Q: A glutamate on one of the target's strands sits between a histidine and an arginine of the binder. What are these two proteins?

A: The target is a YtkA-like domain-containing protein from Alphaproteobacteria, and the binder is a nanobody. Structures and mutation effects here are inferred from computed models, not measured.

Q: Both chains are numbered sequentially. The target is: MELDLSTTRPSSFKKFIVSVNSSLTPIAINKIHSWEIRVKTPDGRPVNDATITIIGGMPMHQHGMPTAPRVTKNLGQGRYLLEGMKFSMTGWWELIVQIDAGSFQDNVTFNLMLR

The starting nanobody is: EVQLLESGGGLVQAGDSLRLSCAASGRTFSLFSMGWFRQAPGKEREFVAAIDFHRGSTYYADSVKGRFTISRDNAKNTVYLQMNSLKPEDTAIYYCAATRLVWYRDLIQPEEYEYWGQGTQVTVSS

Modelled complex:
């Protein structure tokens, strides 16, 4: 099964549409950088009151990221600045985004293949 | 916030089985990986078993592998530990714990768990 490398995906229970964007293109190994996360409802309205948790790791190696990235700014319009991203090696990474927006909670996984 | 309550402990004979339950309340249970840890008197809390929220992968300490089975029921917000072929060395307080992490190397570390139950005593007589 091929990995889905999409950077915009619906969350697992369809509560949100989530987009991610790295400040580094291409992503360099062992370089701290930031991402922007955008959260919308399925009908396209921004979600401005989310608490977002990031769990990154390599499924084949069963370890996480070398850092603990976190949202440091609410940028408005459903956008969140995620700082402290760092990837320690090449290969397949998963980025699990958990979203808590009050009465709705969901998650979504993004795949990265780093070379 | 998540609150955890273990049940199902007791006094049993070596070779018996017990099933522990851990009922969760509060925030969405399905967003948490769950672990069981145990602590015998005078010893540090040690990893027993875990089940991740991401793929439902299960992990076991070598001392319980093949005898214990962890499972979860997200509809009931409950995680279980089926303990078969119990031995006196399994005697301990058993704790249920929850974390947002998913990777084996994190799930075996008690320090990575954010929420803990109060524990349930399991005593296995010879």
């Amino acid at each position: 099964m091929e990995l889905d490398l999409s950077t915009t995906r619906p969350s697992s229970f369809k509560k949100f549409i989530v987009s991610v964007n790295s400040s580094l293109t291409p992503i360099a190994i062992n370089k701290i950088h930031s991402w922007e996360i955008r959260v919308k409802t399925p009908d396209g309205r921004p979600v401005n009151d989310a608490t977002i948790t990031i769990i990154g790791g390599m499924p084949m190696h069963q370890h996480g990221m070398p850092t603990a990235p976190r949202v440091t700014k609410n940028l408005g319009q459903g956008r969140y600045l995620l700082e402290g991203m760092k990837f320690s090696m090449t290969g397949w990474w998963e980025l699990i985004v958990q979203i808590d927006a009050g009465s709705f909670q969901d998650n979504v996984t993004f795949n990265l293949m780093l070379r | 916030e998540v609150q955890l309550l273990e049940s199902g402990g007791g006094l049993v004979q070596a070779g018996d089985s017990l099933r522990l339950s851990c009922a969760a309340s509060g925030r969405t249970f399905s967003l948490f990986s769950m672990g069981w840890f145990r602590q015998a008197p005078g010893k540090e809390r040690e990893f027993v078993a875990a089940i991740d929220f991401h793929r439902g992968s299960t992990y076991y300490a070598d001392s319980v592998k093949g005898r214990f089975t962890i499972s979860r029921d997200n509809a009931k917000n409950t995680v279980y530990l089926q303990m078969n072929s119990l031995k006196p060395e399994d005697t301990a307080i058993y704790y249920c714990a929850a974390t947002r992490l998913v990777w084996y190397r994190d799930l075996i570390q008690p320090e990575e768990y954010e929420y803990w139950g109060q524990g349930t005593q399991v005593t296995v007589s010879s």

Is predicted binding worse or better with T28H, H54Y and W103Y? Thr28 in CDR1 hydrogen-bonds to target Gln105, His54 in CDR2 to target Glu94, and Trp103 in CDR3 covers target Gly56, Gly57 and Gln62 through Gly64.

A: Better, so this becomes the parent sequence. His28 bonds to target Asp100 as well as Gln105, and Tyr54 to target Thr109. Tyr103 still covers the glycines, and its hydroxyl can reach Glu94. No single mutation can take the credit.

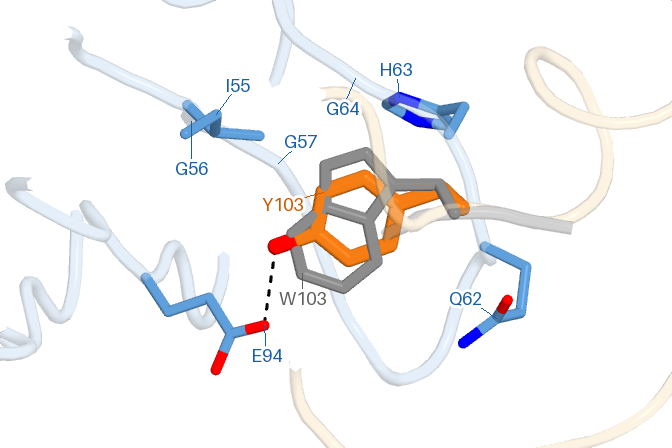
W103Y near target Gly56, Gly57 and Glu94, with the old side chain gray, the new one orange and target residues blue. The close-ups each come from a single predicted structure, whose polar contacts are dashed; the text goes by what most predictions agree on, which may be fewer bonds.

Q: How do Y59F, V102L and Y103R change predicted affinity? Tyr59 bonds to target Gln62, Val102 grazes target Ile55 and Ile96, and Tyr103 covers the glycines.

A: They probably lower it sharply, and no reliable binding arrangement emerges. Losing both tyrosine hydroxyls and a flat ring could explain this, but the effects are entangled.

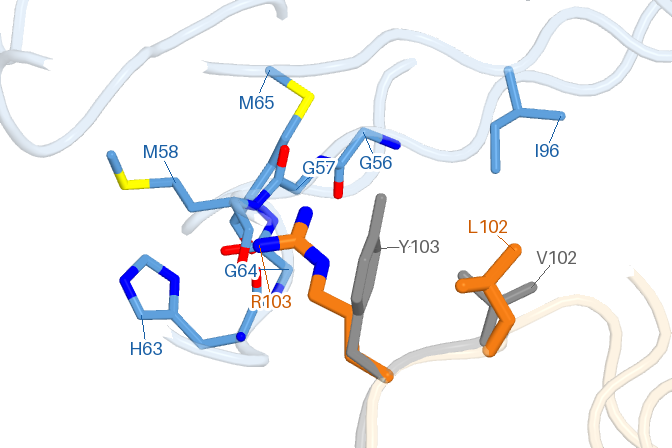
Y103R and V102L overlaid on the parent's pose, near target Gly56, Gly57 and Ile96.

Q: Evaluate D106W: better binder, worse binder or equivalent? Asp106 in CDR3 only brushes target Gly64.

A: A far worse binder in the model, with its placement uncertain. Even a light contact may leave too little room for tryptophan.

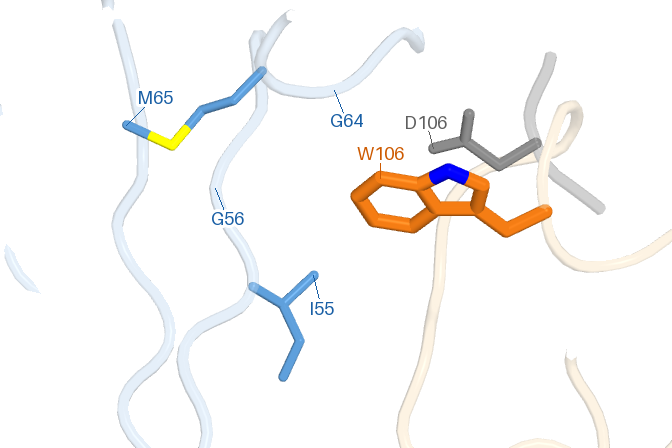
D106W near target Gly64 and Met65.

Q: Is binding worse or better with L31W? Leu31 in CDR1 rests against target Gln98 and bonds to it through the backbone.

A: Far better, by prediction, and it joins the parent sequence. Trp31 spreads across target Gln98, Ile99 and Gln105. The broad ring likely covers strand surface that leucine cannot reach.

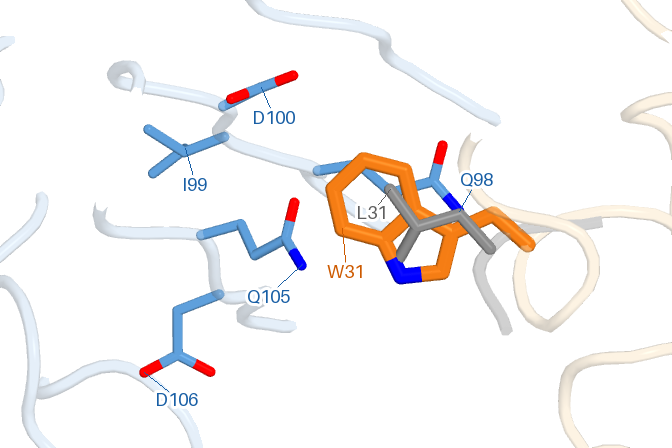
L31W beside target Gln98, Ile99 and Gln105.

Q: How does Y54D change affinity? Tyr54 lies against target Ile96 and bonds to Thr109.

A: It is predicted to fall steeply, with no dependable pose. Aspartate probably covers Ile96 poorly and brings a negative charge near target Glu94.

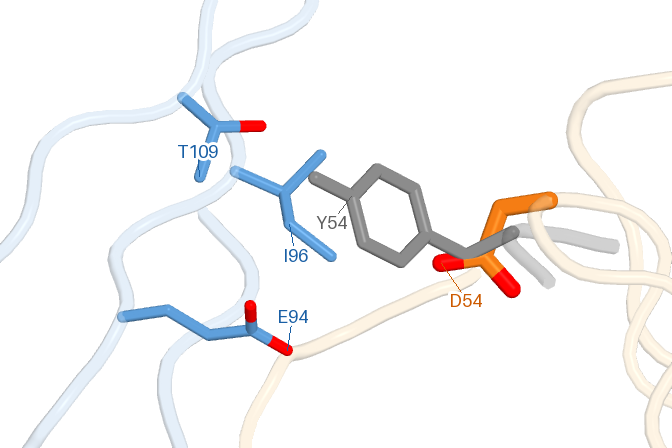
Y54D overlaid on the parent's pose, near target Glu94, Ile96 and Thr109.

Q: How do Y103P, Y104N and D106Y rate? Tyr103 covers the glycines, Tyr104's backbone bonds to target Gln62, and Asp106 skims target Gly64.

A: A far worse predicted binder, which the model cannot place reliably. Proline removes the aromatic ring and may distort CDR3, though any of the mutations could contribute.

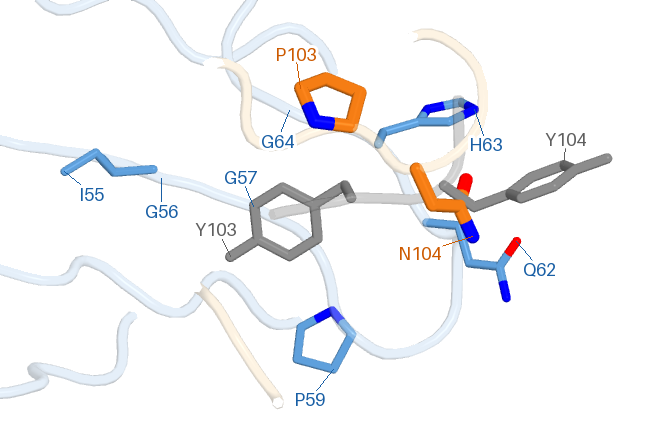
Y103P and Y104N near target Gly56, Gly57 and Gln62.

Q: Is binding worse or better with Y54G, R100K and Y103V? Tyr54 meets target Ile96, Arg100 in CDR3 grazes target Thr53 and Ile55, and Tyr103 bonds to target Glu94.

A: Far worse in the prediction, without a trustworthy pose. Removing both rings plausibly strips away much of the contact surface.

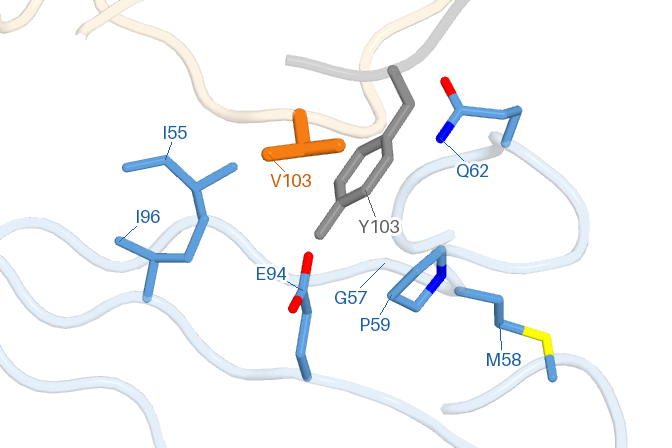
Y103V overlaid on the parent's pose, near target Gly57, Gln62 and Glu94.

Q: What do Y54P, R100Y and V102I do to affinity? Tyr54 contacts target Ile96 and Thr109, while Arg100 and Val102 lightly touch target Ile55.

A: Expected affinity drops greatly, and the arrangement is unresolved. Proline may bend CDR2 as well as removing its tyrosine ring, but its share of the loss is unknown.

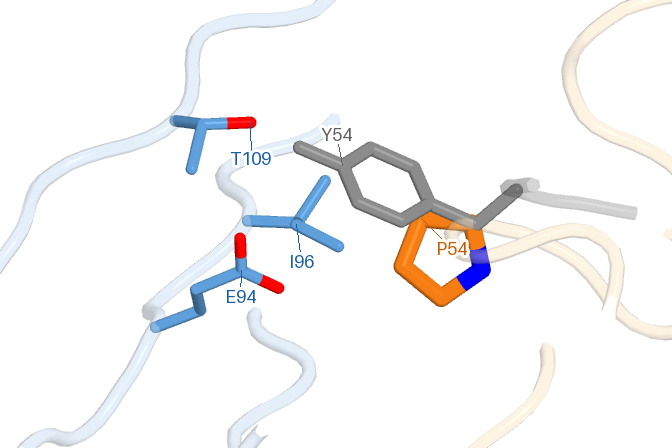
Y54P near target Glu94, Ile96 and Thr109.

Q: Evaluate H28T, R55Y and R100K. His28 bonds to target Asp100 and Gln105, Arg55 in CDR2 forms a salt bridge with target Glu94, and Arg100 brushes target Thr53.

A: A worse binder, as modelled. Thr28 scarcely reaches its partners, and Tyr55 offers Glu94 only a neutral hydrogen bond. Lys100 gains a bond to target Gln98, apparently too little to compensate.

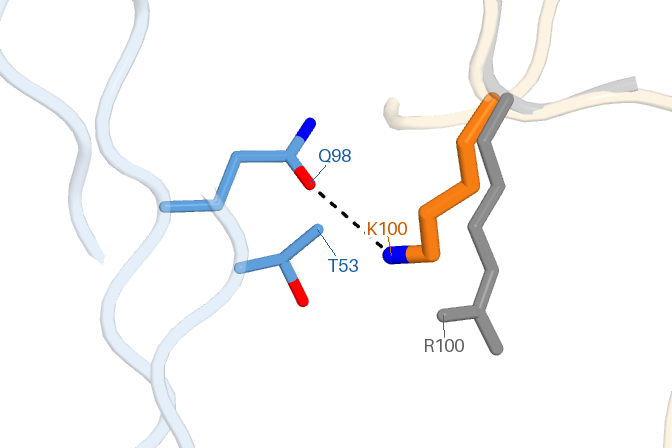
R100K near target Thr53 and Gln98.

Q: Is binding worse or better with Y54H alone? Tyr54 rests on target Ile96 and bonds to Thr109.

A: Neither; the prediction is about unchanged, and the parent keeps tyrosine. His54 touches the same pair but bonds to target Glu94 instead, which looks like an even trade.

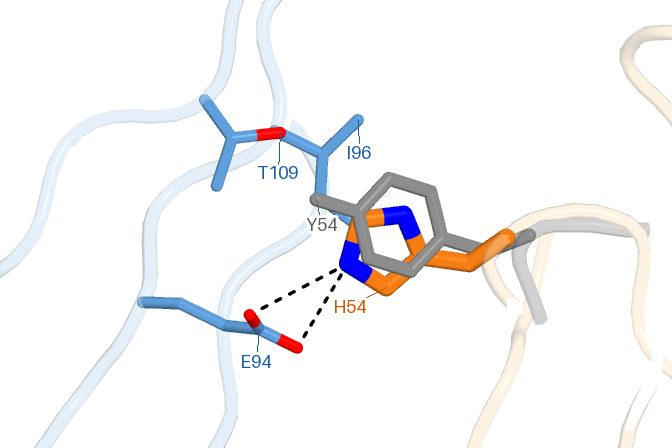
Y54H beside target Glu94, Ile96 and Thr109.

Q: How does R55G change affinity? Arg55 leans on target Pro59 and pairs with Glu94.

A: It probably lowers it greatly. Gly55 makes no lasting contact in the model, binder Tyr59 loses its bond to target Gln62, and Tyr103 loses some packing. The arginine seems to support its neighbours as well as supplying charge.

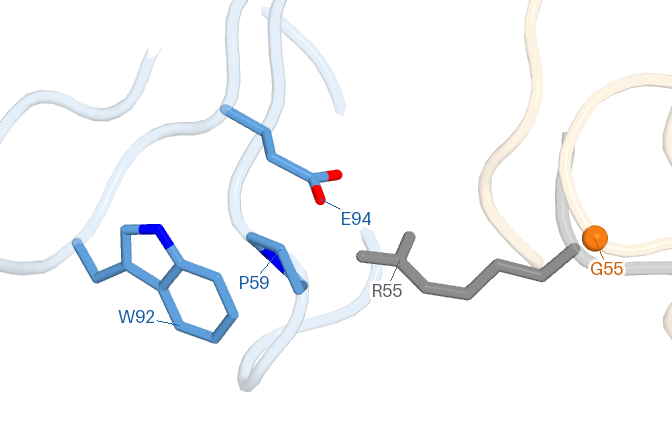
R55G near target Pro59, Trp92 and Glu94.

Q: What is the verdict on R27H, R100Y and R105Q? Arg27 in CDR1 forms a salt bridge with target Asp100, Arg100 grazes target Thr53 and Ile55, and Arg105 in CDR3 lies along target Gln62 and His63.

A: A far worse predicted binder. His27 hardly reaches Asp100, and Tyr100 makes only glancing contacts. Gln105 of the binder keeps a backbone bond to Gln62 and adds a bond to target His61, but leaves His63. The lost salt bridge is one plausible cause.

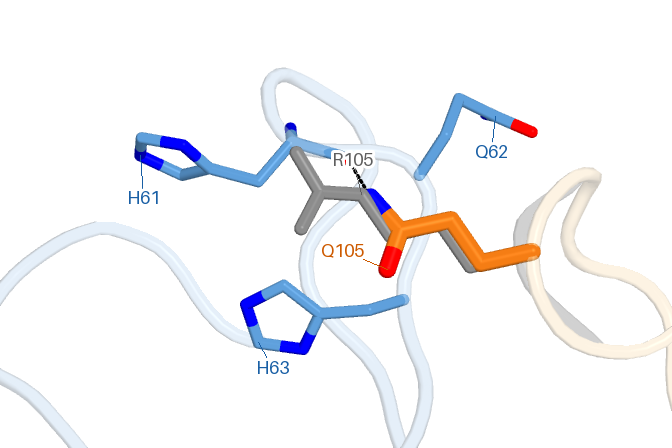
R105Q beside target His61, Gln62 and His63.

Q: Is binding worse or better with Y103T? Tyr103 spans the target's glycines and bonds to Glu94.

A: Far worse, by prediction, with no settled pose. Glycines leave backbone exposed for a flat ring to lie on, and threonine is probably too short to cover it.

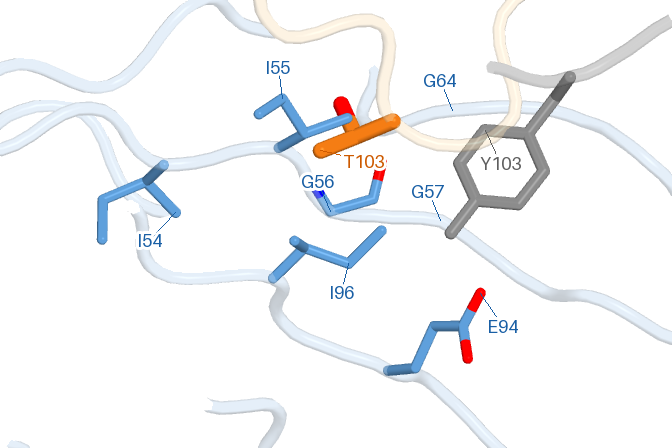
Y103T overlaid on the parent's pose, near target Gly56, Gly57 and Glu94.

Q: How does Y103I, replacing that same tyrosine, change affinity?

A: Predicted affinity falls sharply, and the placement is again doubtful. Hydrophobicity alone seems insufficient. The starting tryptophan also lies on this patch, which points to a need for a broad ring.

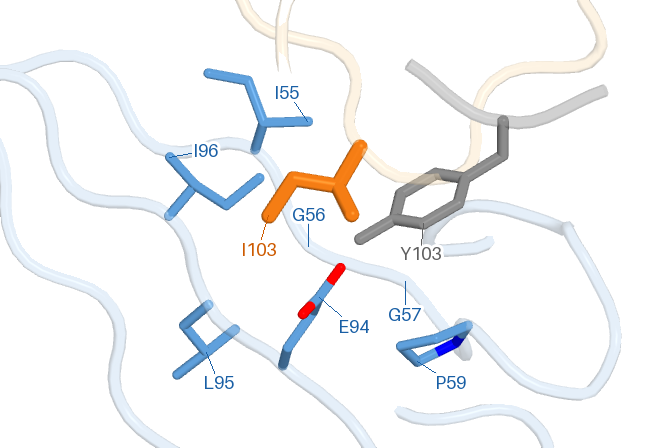
Y103I overlaid on the parent's pose, near target Gly56, Gly57 and Glu94.

Q: Evaluate H28T, D106T and E112Q. His28 bonds to target Asp100 and Gln105, Asp106 skims target Gly64, and Glu112 in CDR3 has no steady partner.

A: A worse binder in the model. Thr28 touches Gln105 but loses the hydrogen bonds, and binder Arg105 slips off target His63. Thr106 and Gln112 add no contacts. Both designs with H28T decline, which suggests that histidine helps without isolating its effect.

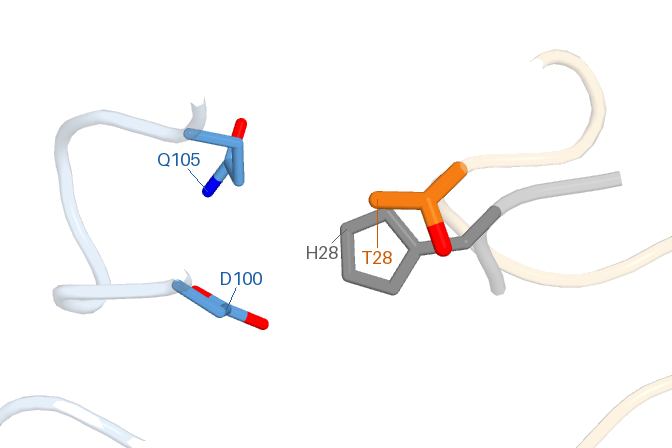
H28T near target Asp100 and Gln105.

Q: Is binding worse or better with Y54H, L101S and D106E? Tyr54 contacts target Ile96 and Thr109, Leu101 in CDR3 has no stable contact, and Asp106 brushes target Gly64.

A: Better, as predicted, making this the parent sequence. His54 bonds to target Glu94, and Ser101 grazes target Ile55. The longer Glu106 meets target His63 and bonds to Gly64's backbone, while Arg100 and Tyr103 gain contacts. Since Y54H alone is neutral, the gain likely involves the CDR3 mutations.

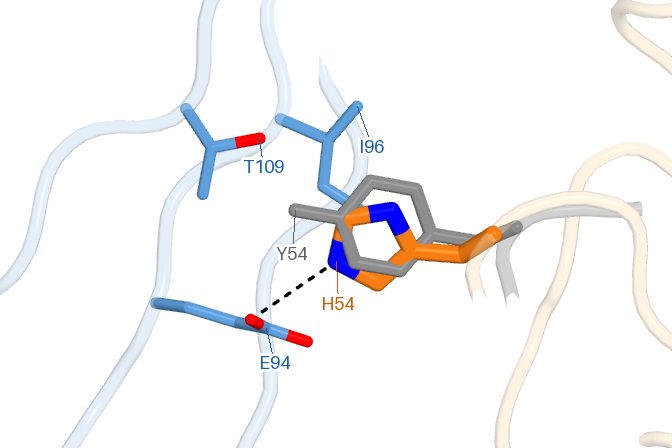
Y54H with target Glu94, Ile96 and Thr109.

Q: How does W31I change affinity? Trp31 now stretches over target Gln98 through Asp100, plus Gln105 and Asp106.

A: It probably lowers it. Modelled Ile31 rests only on Gln98 and loses the backbone bond. Like leucine, it seems too small to span these strands.

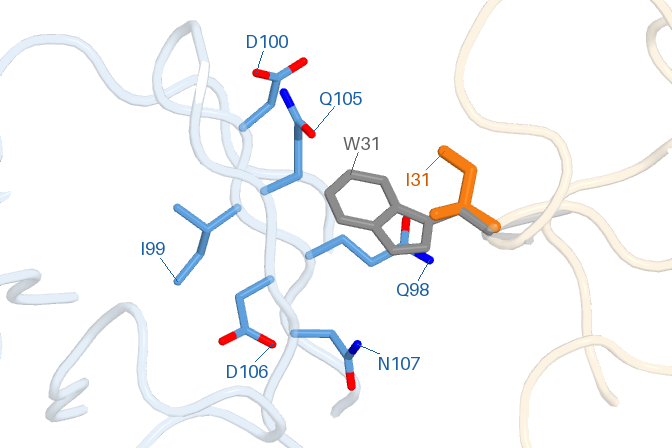
W31I near target Gln98, Ile99 and Gln105.

Q: Which design is best overall?

A: The one carrying T28H, L31W, L101S, W103Y and D106E, with His54 restored. It is predicted to bind far better than the start, through a confidently modelled interface: EVQLLESGGGLVQAGDSLRLSCAASGRHFSWFSMGWFRQAPGKEREFVAAIDFHRGSTYYADSVKGRFTISRDNAKNTVYLQMNSLKPEDTAIYYCAATRSVYYRELIQPEEYEYWGQGTQVTVSS

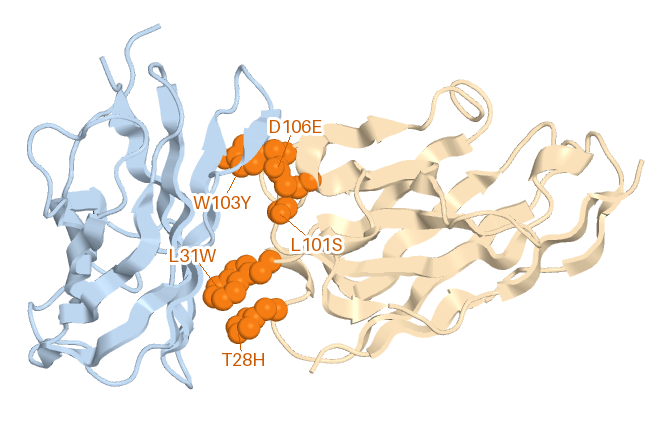
The final complex, with the target pale blue, the binder pale orange and side chains that differ from the start as orange spheres.

Q: What does this target want from a binder?

A: The predictions favor broad rings on its strands: tyrosine at binder position 103 over target Gly56 and Gly57, and tryptophan at 31 across target Gln98 to Asp100 and Gln105. Position 54 takes histidine or tyrosine against target Ile96.

They also favor Arg55 opposite target Glu94 and, less certainly, Arg27 and His28 by target Asp100. Binder Tyr59 and residues 104 to 106 hold the target's Gln62 to Gly64 stretch, with glutamate a promising choice at 106.

They disfavor small or aliphatic side chains at 103, aliphatic ones at 31, aspartate at 54, glycine at 55 and tryptophan at 106.